Improving a minibinder against the toxin RelE

Target sequence: MARKWKVYYYSESEDEESEIEIFINSKDDRNQAKILAWIEKLEELGPNLPRPYADILKDGIHELRIKLSGDQVRILYFFCYKDYVILTNQFIKRSDKVPKSEIDKAVKRREKFLKKYPEKEIGKLLS

Starting binder sequence: PPRELLVEEEHDDFSVLWDRFTDALERVLREKGYSEDDIARFFIELLKSEEINGAYLVEVAGQKFRVPLGEKSMRLYRLARGEQ

Computed backbone of the complex, before any changes:
Amino acid sequence: MARKWKVYYYSESEDEESEIEIFINSKDDRNQAKILAWIEKLEELGPNLPRPYADILKDGIHELRIKLSGDQVRILYFFCYKDYVILTNQFIKRSDKVPKSEIDKAVKRREKFLKKYPEKEIGKLLS
Amino acid sequence: PPRELLVEEEHDDFSVLWDRFTDALERVLREKGYSEDDIARFFIELLKSEEINGAYLVEVAGQKFRVPLGEKSMRLYRLARGEQ
């Protein structure tokens, strides 16, 4: 009944594990639980996930803000089609600003993703 | 020692304020003796919590906490939820 957004982790190919999956799997149980709780909230609320947990950066790229033990983590994402959220990349924020290179990476990954998965094809990500 | 974590700047950069707020909160919970697992759970429950009478109510490990944060932290949290 409650609407959920379809969250997918960007990967370069269907045979490769995504940067996001690798990052999550590298963490101990408590930090995995934090990351998954934040992603679950994004899945539930989508564009309505409020500050301070999420924010709009630039060019349609959004950030998810997660405090892990010792690290200020950002996961970048974008929305597409009716109800999809694509997590593109992650980084540890070490300065006041989000690095331009990370935003550029997210934009480039969005371009690749949308070219590979037009709306009629995106359902194939169910596997 | 000063009780203020951020004193001279406008509160317009929520990313910086959130980073400092969450670092400080983590540190305080450790000083009070909470385990890393309880601290992680605390943040998850804070994500879910609602403000009541100027404080956030969080329950972890069978203990209820009232989080009466300083005005800067509380204002930042309210702005982030779209209340201003």

The target is RelE, the toxin of a bacterial addiction module, and the binder has 84 residues. The site on RelE includes a helical face (R30, A33, K34, A37, W38, K41), a loop (P50, R51, P52, Y53) and a largely basic stretch of strands and loops (E63, R65, K67, Q72, R74, K93, D96). The binder starts with its first helix against target P52, K67, Q72, R74, K93 and D96, and its second along the helical face. All structures and effects here come from computer prediction, and real binding may differ.

Each variant is compared with the parent sequence, the best design up to that point. Swaps are always in the binder, and they are kept only when a variant becomes the parent.

1. A40D/L46M changes two residues of the second helix: A40 rests against target R30, and L46 grazes target Y53. The variant is predicted to bind more tightly and becomes the parent. The binder repositions, D40 forms a salt bridge with target K34 and binder D37 reaches target R30, while M46 has no lasting contact. Charge pairing may help, but either swap could be responsible.

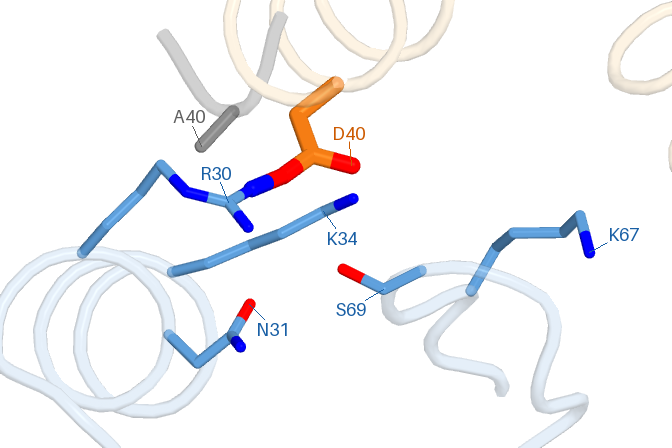
A40D among target R30, K34, K67 and S69, with the old side chain gray, the new one orange and the target's residues blue. Dashes in these pictures mark polar contacts in a single prediction; the text follows the consensus of the predictions, so the two can differ.

2. A80V alters a loop residue that makes no consistent contact in this parent. The calculation has no preference between the two. Valine also stays clear of the target, which probably leaves its extra bulk with little to do.

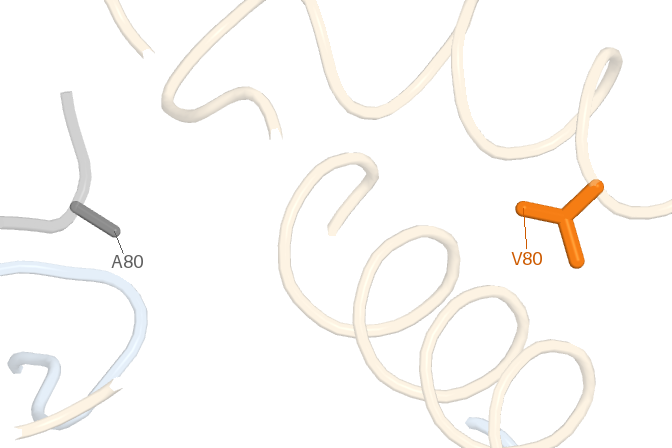
A80V, with the old binder overlaid on the new pose and no target residue near enough to draw.

3. D40Y replaces the aspartate paired with target K34, and it underperforms in silico. Tyrosine still touches K34 and hydrogen-bonds to target W38, but the salt bridge is gone and binder L47 loses W38. The large ring may keep the helix from seating closely.

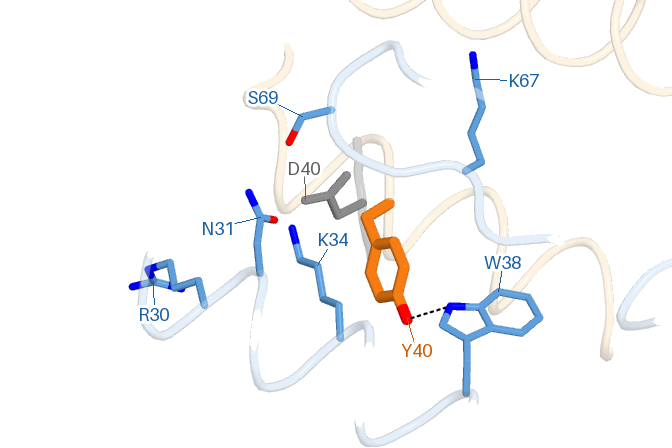
D40Y with target R30, K34, W38 and K67.

4. V16D/I44M swaps a first-helix valine lying against target D96 and a second-helix isoleucine lying against target W38. The calculation strongly disfavors the pair. The binder can no longer be placed reliably, so its new contacts are unknown. Repulsion between binder D16 and target D96 is plausible, though the methionine may also contribute.

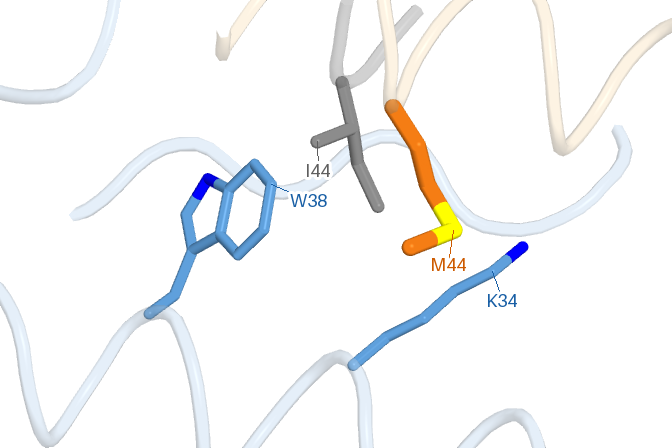
I44M beside target K34 and W38.

5. R20Y exchanges a first-helix arginine that forms a salt bridge with target D96. Predicted binding is much weaker. Tyrosine finds no stable partner, and binder T22 slips off target K67. The lost charge pair is the likely cause: even a mostly basic site can have an acid worth matching.

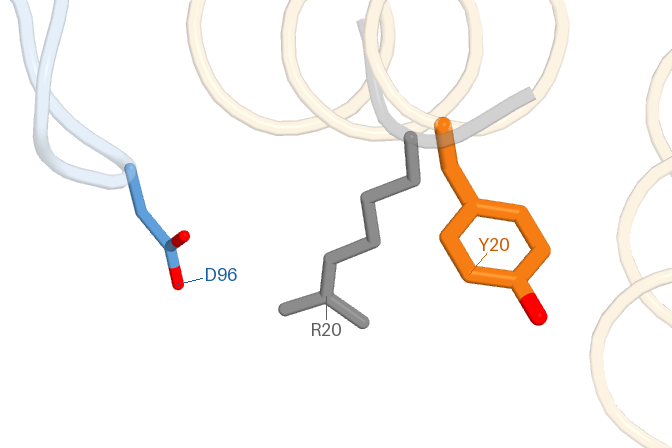
R20Y near target D96.

6. F14M acts on a first-helix residue that leans against target R51 and P52. This variant outperforms the parent in silico and takes its place. Methionine keeps both contacts while the binder settles differently: its W18 gains target Y53 and R65, and its S15 gives up a hydrogen bond to R65. A flexible chain in place of a rigid ring may let the neighboring tryptophan fit better.

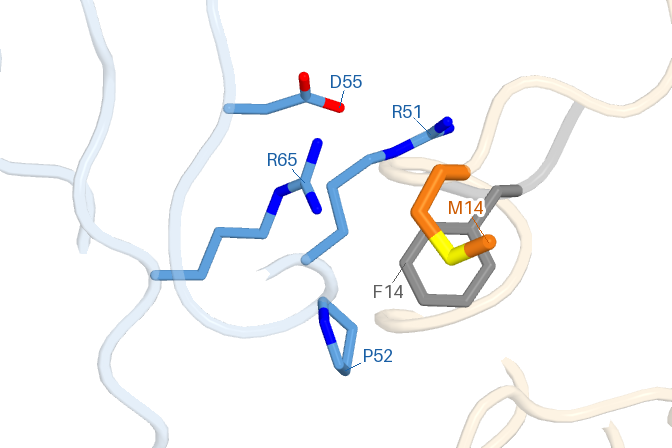
F14M with target R51, P52, D55 and R65.

7. L47V shortens a second-helix leucine nestled among target W38, K41 and Y53. The variant is predicted to bind far more weakly. Valine touches the same residues, but farther along the helix binder D40 trades target L68 and S69 for R30, and binder D37 loses its salt bridge to target K34. A shorter, β-branched side chain probably fills the pocket less well, and it is also less suited to a helix.

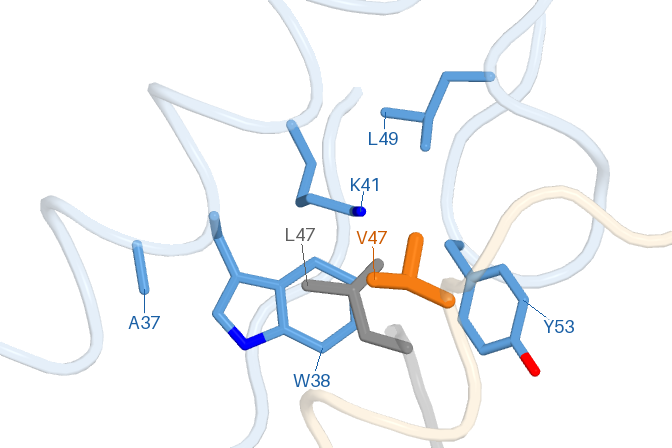
L47V among target A37, W38, K41, L49 and Y53.

8. S15Y replaces a first-helix serine that hydrogen-bonds to target R74. It underperforms badly in silico, and no dependable arrangement of the complex emerges. A likely explanation is that this polar niche cannot take an aromatic ring without displacing the binder.

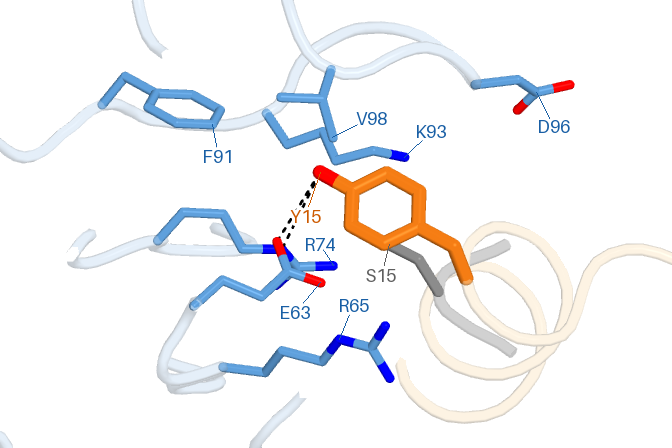
S15Y with target E63, R65, R74, K93 and D96.

9. P68E changes a proline in the binder's third strand that touches target P52. The calculation strongly favors it, making this the new parent. Glutamate itself holds no contact with the target. Elsewhere, binder F43 gains target K34 and W38 and binder L47 gains target A37, while binder D37 and D40 lose some contacts. The effect appears indirect: removing proline may relax the strand, or the added negative charge may suit this basic target from a distance.

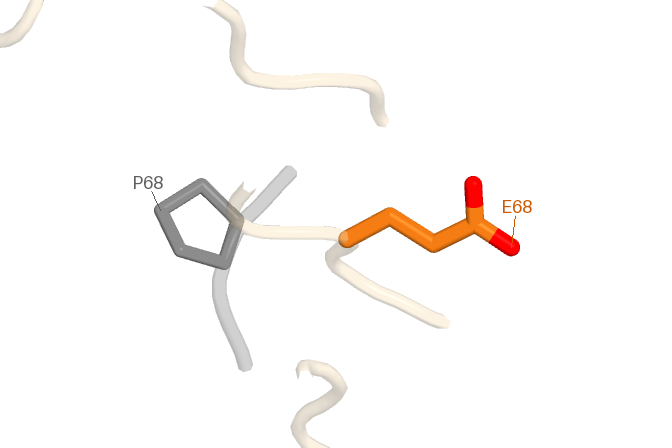
P68E, with the old binder superimposed on the new pose and no target residue close enough to show.

10. V58I enlarges a second-strand residue that does not engage the target. Predicted binding is essentially unchanged. Isoleucine likewise stays out of the interface, and the fold seems to accommodate the extra carbon.

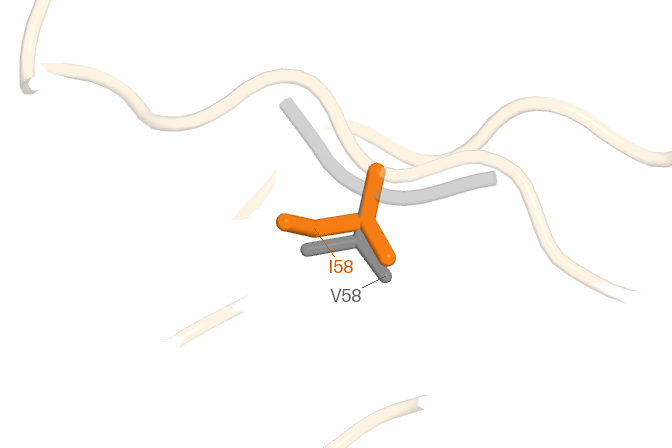
V58I, with no target residue within drawing distance.

11. S15D/L69Q alters the serine hydrogen-bonded to target E63 and R74, along with a third-strand leucine against target R51 and P52. The variant performs on a par with the parent in silico. D15 forms salt bridges with target R65 and R74 but sits near the like-charged E63, while Q69 keeps P52 and loses R51. Gains and costs may cancel, so new salt bridges alone do not promise an improvement.

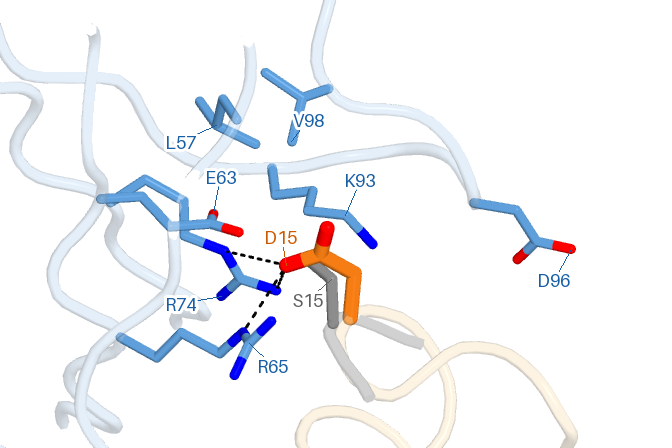
S15D with target E63, R65, R74 and K93.

12. S15F/T22V replaces the same serine and a first-helix threonine that touches target K67 and hydrogen-bonds to target Q72. Much weaker binding is predicted. F15 leaves E63 and R74 for target R51, P52, D55 and R65, and V22 keeps K67 but cannot bond to Q72. Binder W18 also loses R65. The result agrees with S15Y in suggesting that rings fit poorly here, although the lost threonine hydroxyl may share the blame.

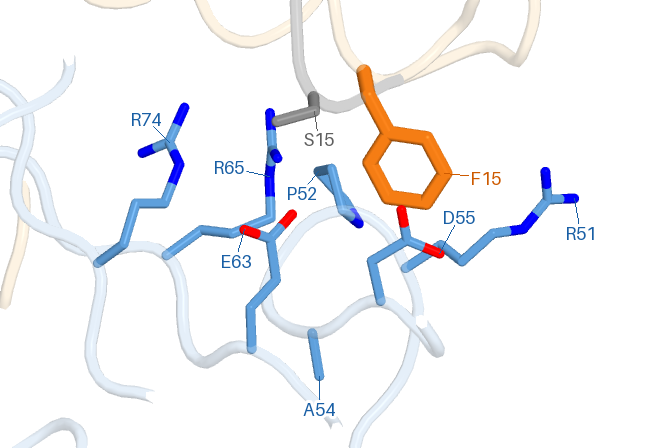
S15F with target R51, P52, D55, E63, R65 and R74.

13. D19E/F43D lengthens a first-helix aspartate that contacts target Q72 and pairs with target R74 and K93, and replaces a second-helix phenylalanine against target K34, W38 and K67. The calculation disfavors this variant. E19 preserves the aspartate's contacts, whereas D43 gains a salt bridge to K34 and loses K67. Giving up the ring's broad nonpolar surface seems the likelier cost, but the swaps are not tested separately.

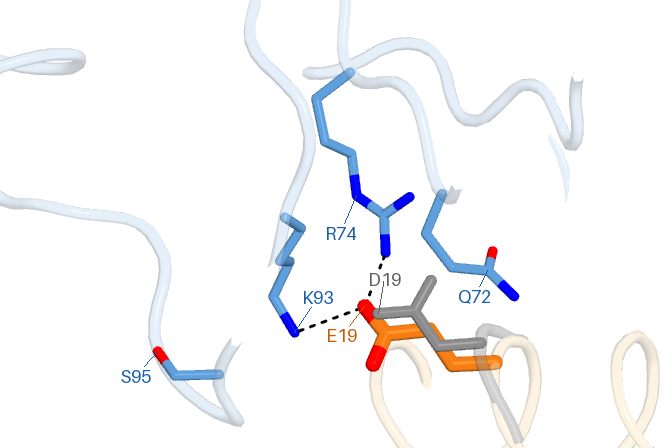
D19E with target Q72, R74, K93 and S95.

14. D23Q neutralizes a first-helix residue that has a salt bridge to target K67 and a hydrogen bond to target Q72. The variant is predicted to bind about as well as the parent. Glutamine only brushes those two residues, so the original bonds seem dispensable, perhaps because binder E26 can also pair with K67.

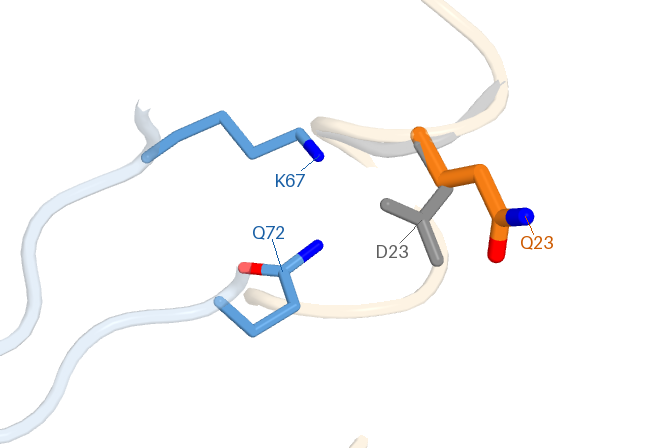
D23Q beside target K67 and Q72.

15. D40A restores the starting alanine, removing the salt bridge to target K34. The calculation favors the reversal, and it becomes the parent. A40 touches target R30 and K34, binder E36 gains R30, and binder I44 gains target A33 and A37. A small side chain probably lets the helices sit closer, consistent with the result for tyrosine. The first variant's gain may therefore have come from L46M, or the aspartate may have been useful only before the later swaps.

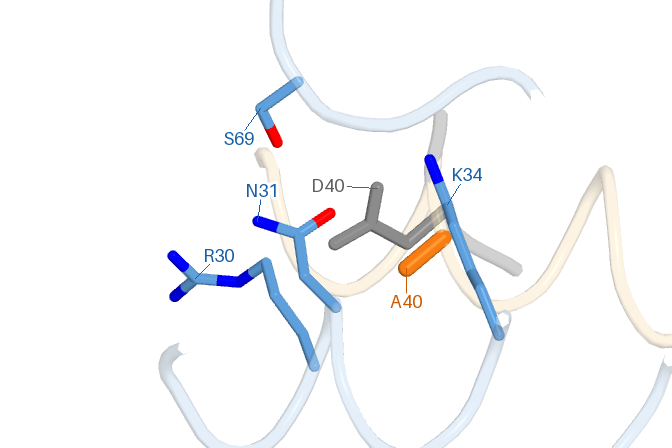
D40A with target R30, N31, K34 and S69.

16. M14L replaces the methionine against target R51 and P52, and the calculation sees little difference. Leucine makes the same contacts. Both are aliphatic and less bulky than the original phenylalanine, which may be what this spot needs. The parent keeps methionine.

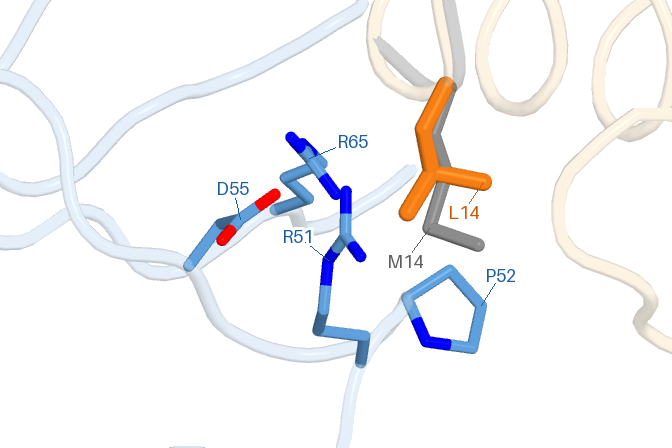
M14L with target R51, P52, D55 and R65.

17. L47F enlarges the leucine now surrounded by target A37, W38, K41 and Y53. This variant is predicted to bind more weakly. The ring keeps those neighbors and adds target L49, but binder A40 loses target K34, binder F43 loses W38, and binder M46 loses its backbone hydrogen bond to Y53. Together with L47V, this suggests a pocket sized for leucine, where extra bulk pushes the rest of the helix away.

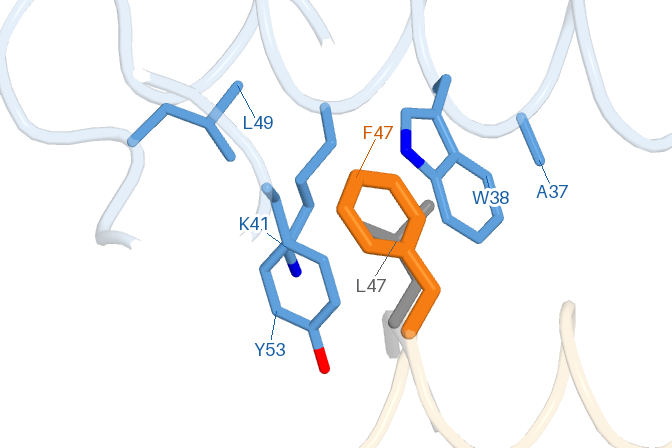
L47F among target A37, W38, K41, L49 and Y53.

18. D19Y/Y56E swaps the aspartate paired with target R74 and K93 and a second-strand tyrosine resting on target Y53. It falls far short of the parent in silico. Y19 retains target Q72 but neither salt bridge, and E56 hydrogen-bonds to Y53. Binder L69 loses Y53, and binder E71 loses its salt bridge to target R51. The missing acid at 19 and the missing ring at 56 are both plausible causes.

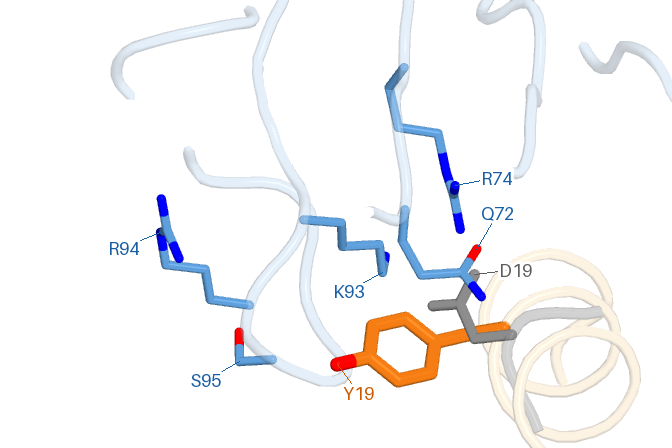
D19Y with target Q72, R74, K93 and R94.

19. E36D shortens a second-helix glutamate lying against target R30. Predicted binding stays about level. Aspartate keeps the contact and the charge, so length seems to matter little here.

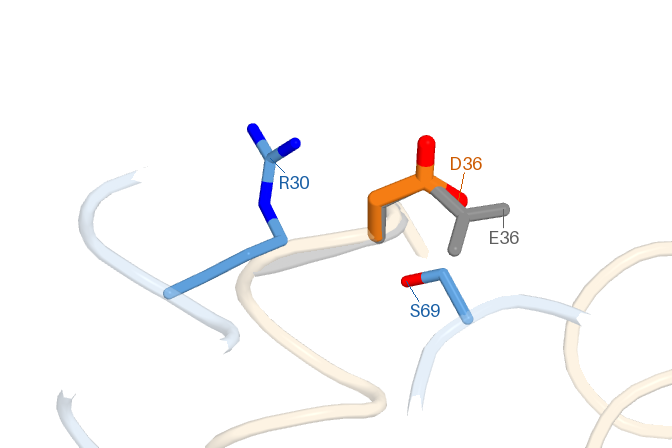
E36D near target R30 and S69.

The best design is the parent from variant 15. It carries F14M/L46M/P68E, with position 40 back at alanine, and is predicted to bind much more tightly than the starting binder, with a confidently modelled interface.

Final binder sequence: PPRELLVEEEHDDMSVLWDRFTDALERVLREKGYSEDDIARFFIEMLKSEEINGAYLVEVAGQKFRVELGEKSMRLYRLARGEQ

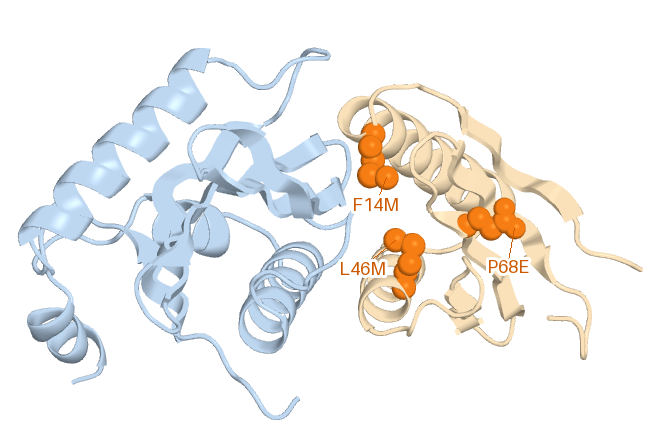
The final complex, with the target pale blue, the binder pale orange and side chains that differ from the start as orange spheres.

For this target, the predictions favor a binder whose second helix fits closely against the helical face. That means leucine at 47 in the pocket of target A37, W38, K41 and Y53, and alanine at 40 against target R30 and K34. Nonpolar F43 and I44 lie alongside, though each was changed only as part of a pair. At the target's R51 to Y53 loop, the calculations favor methionine or leucine at binder position 14, with binder W18, Y56 and L69 completing the modelled contact.

The polar part of the site appears to want a small polar residue at binder position 15, an acid at 19 for target R74 and K93, and arginine retained at 20, which can pair with target D96. Glutamate is strongly preferred to proline at 68, even without a direct contact, while binder positions 23, 36, 58 and 80 tolerate the modest swaps tried. The predictions argue against aromatic rings at 15, 20 and 40, against shrinking or enlarging L47, and more tentatively against an acid at 16 or 43.